Shaping a minibinder for a putative LAGLIDADG homing endonuclease

A protein surface that mixes aromatic rings with charged and polar groups poses a chemical problem: a binder has to cover the rings without stripping water from polar atoms that then find no partner. The site here is such a surface, on a putative LAGLIDADG homing endonuclease from Trebouxiophyceae. A 77-residue minibinder faces it with its first and fourth helices.

Target sequence, possibly one domain of the protein: MPRQPNRVSVTREQKEILLGILLGDAHMEVAPDGKSARLKIEQSVRKQAYVEHLHHVFQDWFPGKIVPASHSNNLKFSTKYSSSLLFYHTQFYGEKGRCVPRWMEHSFTARSLTYLFMDDGGIKSKSSKGVYINLYGLERKEQEFLCQILRRKFELQAKVVRDRHYYRIYISGHSYDVLVALLDPYILPSVRYKIPAPRKEAARKKPFKEDSTEEKQGLWSEQARLDEITELPKR

Starting binder: GDKELQRILRPILAPFLEEELGEVNVDIEDVFQESLRRIRKKPKLVKGVLKGDKAAKREVVDIFYEVLIEEMRKKAQ

Here is the predicted structure of the unmutated complex.
């Protein structure tokens, strides 16, 4: 039987994805002995294709099967523990929770941004080219630093804005063309709905299939969009 | 002393050192040695590194990054 490879570090692609999802919905868990960590992914069943994609991306880290979570309508998997993954826990988990490491200004890429956006991004409104990145689990100061990265490295018009009792990042619609150029190479087809539409196309009547029922198509589409927008990270 | 601190620091920095920094024409060993010099000037940090303190591990990565950026700027001139 062939020997399983010994992985000593993440690939470039895996690193770039980690830098996005560890600011978003992914979690790192340290082993009881404190000497290794594992990546844990849990997402709504509505994001099954995204969970399967991440499972494939990290297959070199021997993830378990994708399984239903016991107390939610979610799918989850975890990698095996590895000492090579401990670095990412150490760097992204400070004393007050999730944080943005300072070296991210060098290492955070358009791929990283895309995966963060797929986790926590969303349109401002149907009539706007602006987007939010909903980072409610990050302290405002950490969001401010991430905004500096977005402005300096990607030339995005980004700022921290208030959302009731929380803060999130707003990226202005003036940055639409730049944002789309950054996201397009990496965004999954199943998640493209999070990118605002371009300028309205020349009018063809909105498609309405003769046999479609309002209940099946309308409710499902609205529920999926609402779930994506309202699925905020909780403690 | 100095060899022991280096032996402990290299695994802490390995994932960062193993990144593809080769396209930047910077001597990684020089960056490491200057980082070590700065770390040694901070007794609390050295103590934390020797104890495996998580905050200390994070700070040494920050120091390495700062030195790296300084060296990259010199090369860009």
């Amino acid at each position: 039987m062939p020997r399983q490879p010994n992985r000593v570090s993440v690939t470039r692609e895996q690193k770039e994805i980690l830098l996005g999802i560890l600011l978003g919905d992914a979690h790192m868990e340290v082993a009881p002995d404190g000497k290794s960590a594992r990546l844990k992914i849990e997402q709504s069943v509505r994001k099954q294709a995204y969970v399967e994609h991440l499972h494939h991306v990290f297959q070199d880290w021997f993830p378990g099967k994708i399984v239903p979570a016991s107390h939610s309508n979610n799918l989850k998997f975890s990698t095996k523990y590895s000492s090579s993954l401990l670095f990412y826990h150490t760097q992204f988990y400070g004393e007050k929770g999730r944080c943005v490491p300072r070296w991210m200004e060098h290492s955070f890429t358009a791929r990283s941004l895309t995966y963060l956006f797929m986790d926590d991004g969303g349109i401002k409104s149907k009539s706007s080219k602006g987007v939010y990145i909903n980072l409610y689990g990050l302290e405002r100061k950490e969001q401010e630093f991430l905004c500096q990265i977005l402005r300096r490295k990607f030339e995005l018009q980004a700022k921290v804005v208030r959302d009731r009792h929380y803060y999130r990042i707003y990226i202005s619609g003036h940055s639409y063309d730049v944002l789309v150029a950054l996201l397009d190479p990496y965004i999954l087809p199943s998640v493209r709905y999070k990118i605002p539409a371009p300028r309205k196309e020349a009018a063809r009547k909105k498609p309405f299939k003769e046999d479609s029922t309002e209940e099946k198509q309308g409710l499902w589409s609205e529920q999926a969009r609402l779930d994506e927008i309202t699925e905020l990270p909780k403690r | 002393g100095d060899k022991e601190l280096q032996r402990i620091l290299r695994p802490i920095l390995a994932p960062f050192l193993e990144e593809e920094l080769g396209e930047v024409n910077v001597d990684i060993e020089d960056v490491f040695q200057e980082s070590l010099r700065r770390i040694r000037k901070k007794p609390k940090l050295v103590k934390g590194v020797l104890k495996g303190d998580k905050a200390a591990k994070r700070e040494v990565v920050d120091i390495f990054y700062e030195v790296l950026i300084e060296e990259m700027r010199k090369k860009a001139q």

Every structure and outcome below comes from computation, not measurement. Each step makes one mutation in the best design so far and is judged against that design.

Q: Is F16Y a gain, a loss or neutral for predicted binding?

A: A large loss. Binder Phe16, in the first helix, nestles against target Phe87 and Trp103, and with tyrosine there the binder cannot be placed reliably. Only a hydroxyl is added, which suggests that this aromatic patch has no room or no partner for it. Phe16 stays.

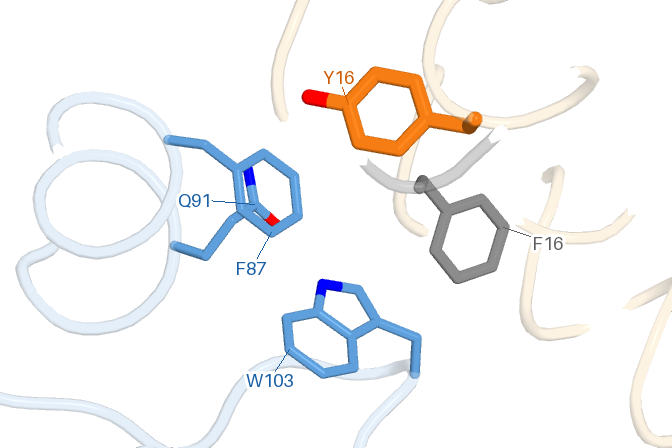
F16Y near target Phe87, Gln91 and Trp103, with the old side chain in gray, the new one in orange and target residues in blue. In every panel, a dashed line is a polar contact in that particular model; some don't hold up in repeat predictions, and the text doesn't count them.

Q: Suppose K54L is introduced. What happens to binding?

A: Little change is predicted. Binder Lys54, in the fourth helix, lies against target Thr90 and Tyr93 and hydrogen-bonds to the latter's backbone. Leucine only grazes Thr90, so those contacts appear dispensable. The mutation is not kept.

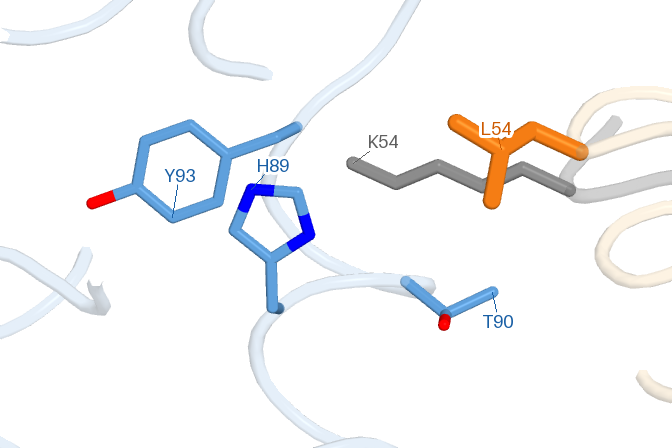
K54L beside target His89, Thr90 and Tyr93.

Q: What's the binding verdict on E19L?

A: Favorable: stronger predicted binding. Binder Glu19, in the first helix, forms a salt bridge with target Lys15. Leucine gives that up but still touches Lys15 and adds target Val10, Thr11 and Arg12. Nonpolar contact is plausibly worth more here than a charge pair that competes with water. Binder Glu20 also gains a hydrogen bond to target Ser107. E19L is carried forward.

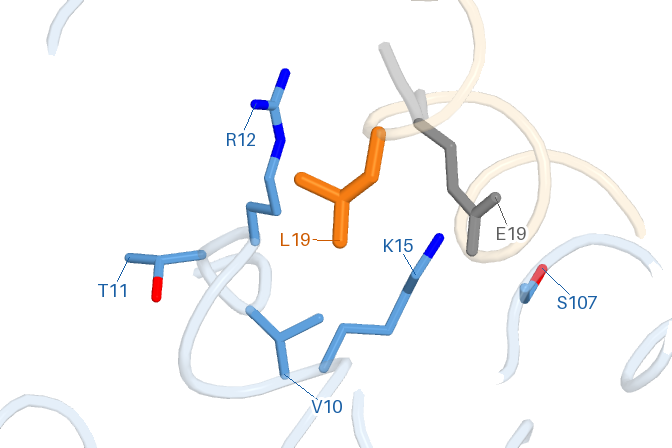
E19L with target Val10, Thr11, Arg12, Lys15 and Ser107.

Q: Which direction does affinity move with V61S?

A: Downward, by prediction. Binder Val61, in the fourth helix, rests against target Phe87 and Gln91. Serine hydrogen-bonds to Gln91 but loses Phe87, and the bond from binder Glu20 to target Ser107 disappears. Although binder Leu19 now reaches target Trp103, the new contacts apparently fail to replace the old. Val61 stays.

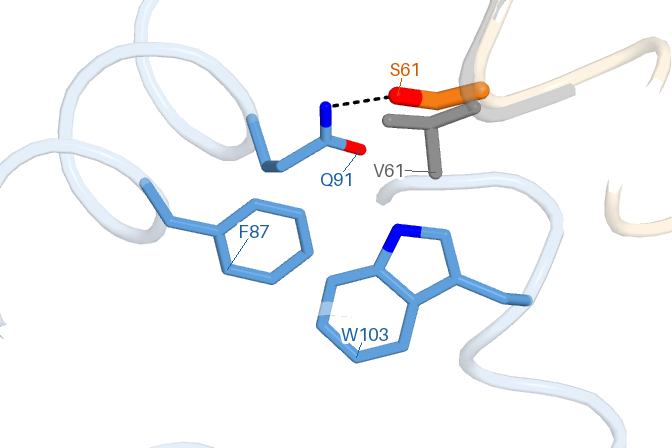
V61S among target Phe87, Gln91 and Trp103.

Q: How would you label Y65I: gain, loss or neutral?

A: A large predicted loss. Binder Tyr65, in the fourth helix, lies against target Arg102, Trp103 and His106, all flat groups that suit an aromatic partner. With isoleucine, no dependable complex emerges, perhaps because a short, branched side chain cannot span them. Tyr65 remains.

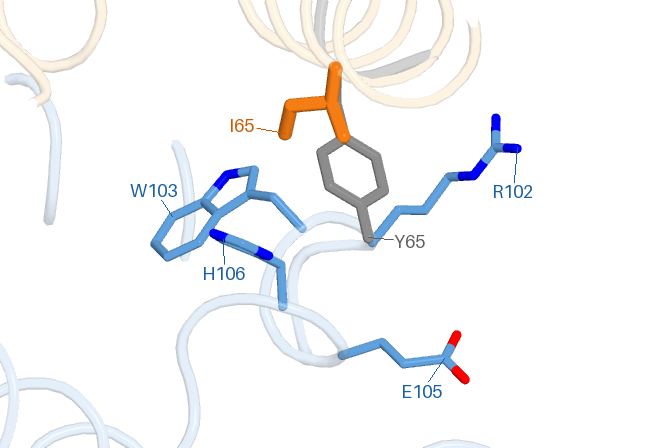
Y65I laid onto the earlier design's pose, near target Arg102, Trp103 and His106.

Q: Suppose the binder carries Y65L. What becomes of its binding?

A: It is predicted to weaken. The binder settles into a different orientation, where Leu65 meets target Phe87 instead of Arg102, Trp103 and His106. Being hydrophobic is apparently not enough to hold tyrosine's place, and the mutation is set aside.

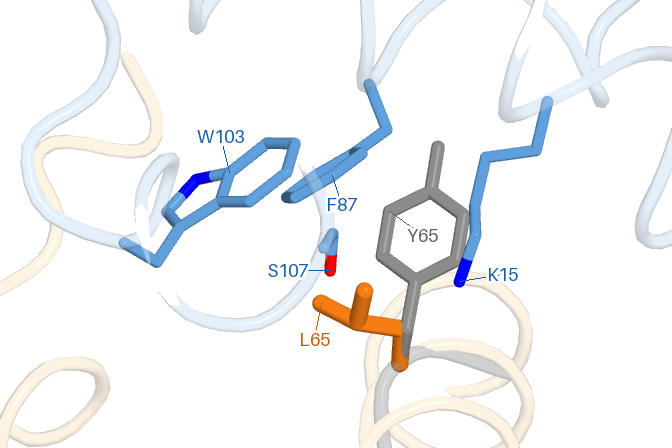
Y65L with the old binder laid onto the new pose, near target Lys15, Phe87, Trp103 and Ser107.

Q: What's the verdict on Y65R?

A: Unfavorable: far weaker predicted binding. The model finds no trustworthy arrangement, so there are no new contacts to inspect. Arginine has a flat tip, but it lacks tyrosine's ring and would bring positive charge near target Arg102. It is not kept.

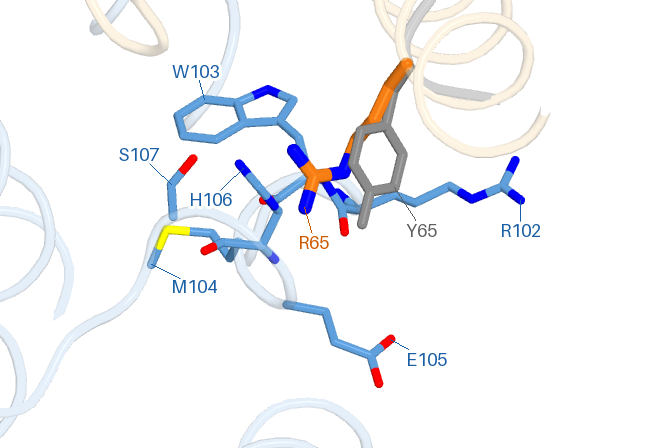
Y65R laid onto the earlier design's pose, alongside target Arg102 through Ser107.

Q: Which way does Y65K move affinity?

A: Sharply downward in the prediction, again leaving the binder's position uncertain. Repulsion from target Arg102 may contribute, but the uncharged replacements also lose ground, so the missing aromatic side chain is the likeliest common cause. Binder Tyr65 stays.

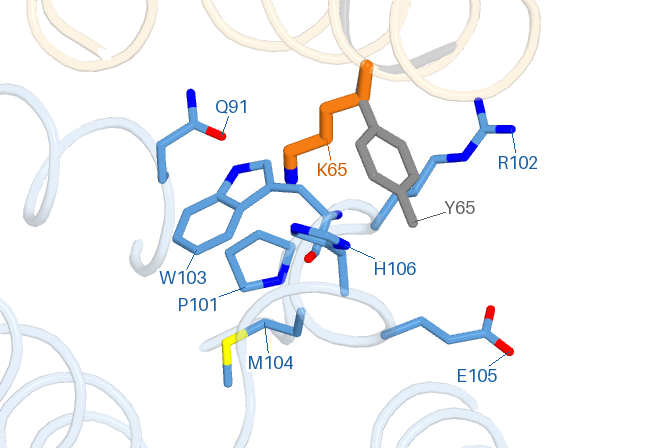
Y65K laid onto the earlier design's pose, with target residues including Arg102, Trp103, Glu105 and His106.

Q: Does E18N count as a gain, a loss or neutral?

A: Neutral for predicted binding. Binder Glu18, in the first helix, hydrogen-bonds to target Ser9, which asparagine merely brushes. Meanwhile binder Leu19 picks up target Trp103. The hydrogen bond seems to matter little, perhaps because water can replace it. Glu18 is retained.

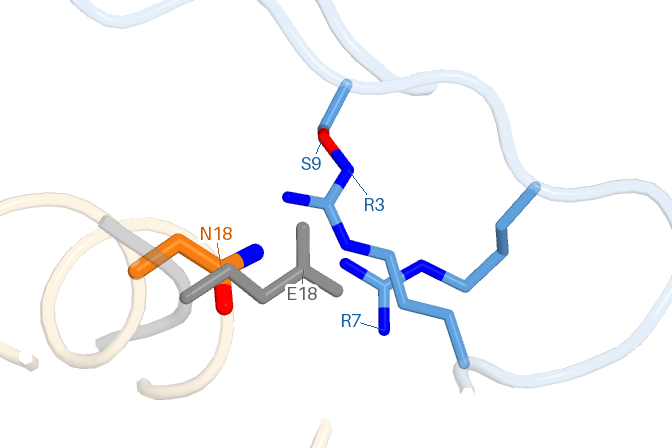
E18N near target Arg3, Arg7 and Ser9.

Q: If P15I is introduced, what happens to binding?

A: It is expected to improve. Both proline and isoleucine at this first-helix position touch target Phe87. Nearby, binder Leu19 trades target Lys15 for Phe87, while binder Glu20 also reaches Phe87 and hydrogen-bonds to target Tyr88. Replacing proline restores a backbone NH, which may let the helix settle more closely over these rings. P15I is carried forward with E19L.

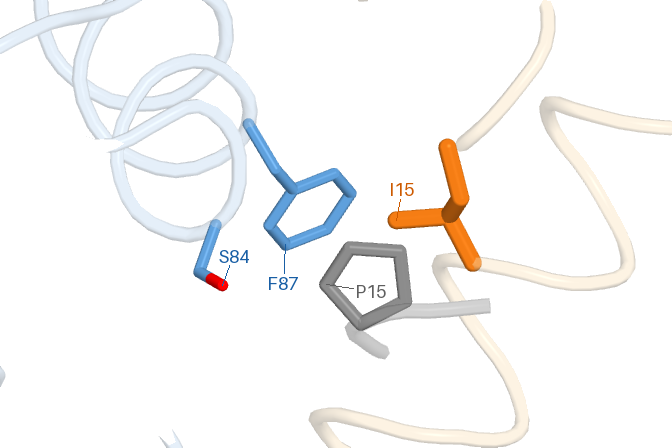
P15I beside target Ser84 and Phe87.

Q: What's the binding verdict on L19N?

A: Unfavorable: weaker computed binding. Binder Leu19 now sits against target Val10, Phe87 and Tyr88, and asparagine keeps only Phe87. Leucine outranks both glutamate and asparagine, suggesting that this spot prefers a nonpolar side chain. Leu19 stays.

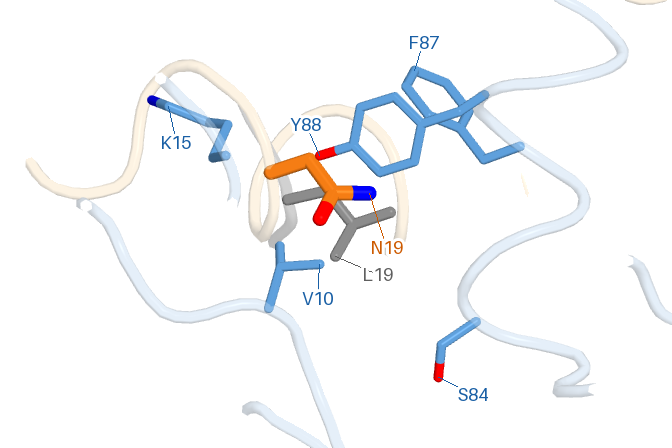
L19N with target Val10, Lys15, Ser84, Phe87 and Tyr88.

Q: Where does affinity go with E20G?

A: Upward, by a large predicted margin. Binder Glu20, in the first helix, lies among target Lys15, Phe87, Tyr88 and Trp103, with hydrogen bonds to Tyr88 and Ser107. Glycine instead bonds through its backbone to target Lys15 and Ser107. Binder Leu19 gains contact with target Ser84 and a backbone hydrogen bond to Tyr88, and binder Tyr65 bonds to target Glu105. Removing the side chain probably avoids burying a charge among rings and lets the main chain approach. E20G joins the best design so far.

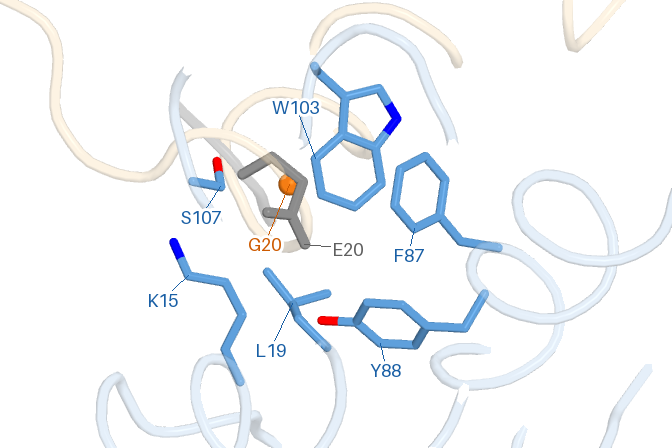
E20G among target Lys15, Phe87, Tyr88, Trp103 and Ser107.

Q: Gain, loss or neutral: which label fits F16K?

A: Loss, and a large one by prediction. Binder Phe16 still meets target Phe87 and Trp103, whereas the lysine variant has no convincing docked structure. Together with the tyrosine result, this suggests a need for a wholly nonpolar side chain. Phe16 is kept.

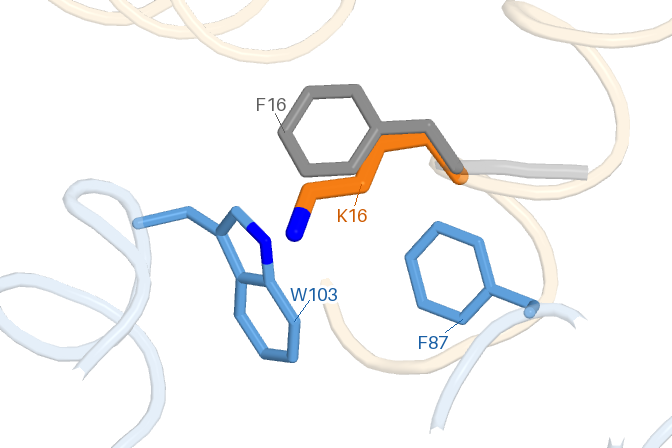
F16K laid onto the earlier design's pose, beside target Phe87 and Trp103.

Q: Suppose M72R is made. How does binding respond?

A: Hardly at all, as modelled. Binder Met72, in the fourth helix, skims target His106, and arginine forms a hydrogen bond to it. That bond may only repay the cost of displacing water. Met72 remains.

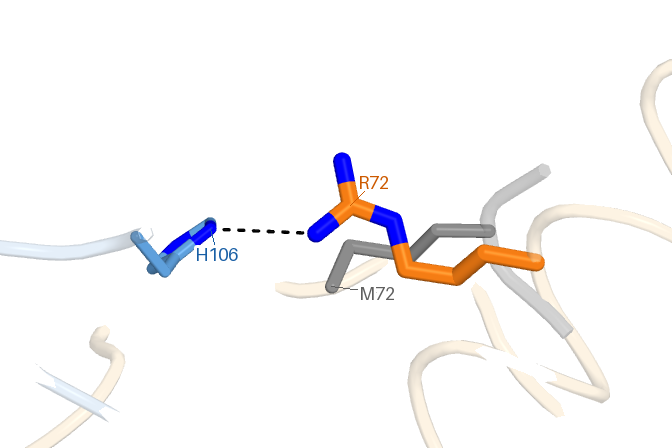
M72R next to target His106.

Q: What's the verdict on K54R?

A: Indifferent: no real change in predicted binding. Binder Lys54 now hydrogen-bonds to target His89 and the Tyr93 backbone, and lies along His89, Thr90 and Tyr93. Arginine keeps the bonds without the close packing. As with leucine, the position seems tolerant, and Lys54 stays.

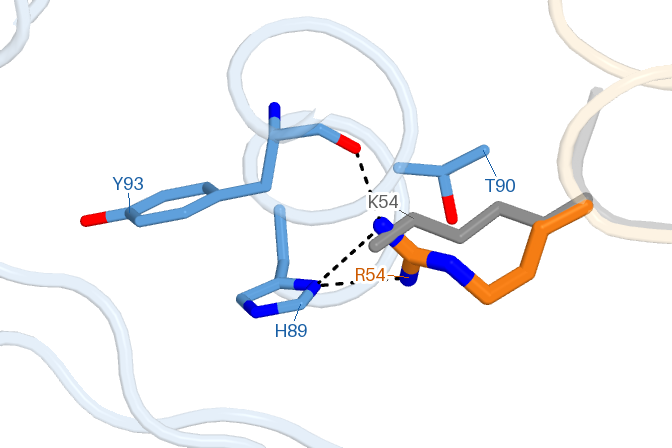
K54R with target His89, Thr90 and Tyr93.

The best design overall is P15I+E19L+E20G. It is predicted to bind far better than the start, and its interface is modelled with confidence.

Its sequence: GDKELQRILRPILAIFLELGLGEVNVDIEDVFQESLRRIRKKPKLVKGVLKGDKAAKREVVDIFYEVLIEEMRKKAQ

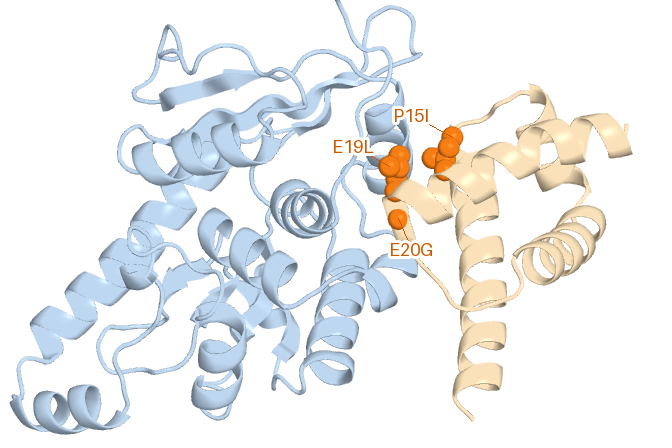
The whole final complex, with the target in pale blue, the binder in pale orange and side chains that differ from the start as orange spheres.

The predictions favor a nonpolar face on the binder's first helix: Ile15 against target Phe87, Phe16 against target Phe87 and Trp103, and Leu19 against target Val10, Ser84, Phe87 and Tyr88. Beside these they favor binder Gly20, whose backbone reaches target Lys15 and Ser107. On the fourth helix, they favor the aromatic Tyr65 against target Arg102, Trp103 and His106, and the small, nonpolar Val61 against target Gln91. Binder positions 18, 54 and 72 tolerate the replacements tried.

The changes the predictions warn against are a hydroxyl or charge at binder position 16, polar side chains at 19 or 61, proline at 15, glutamate at 20, and aliphatic or positively charged substitutes for Tyr65.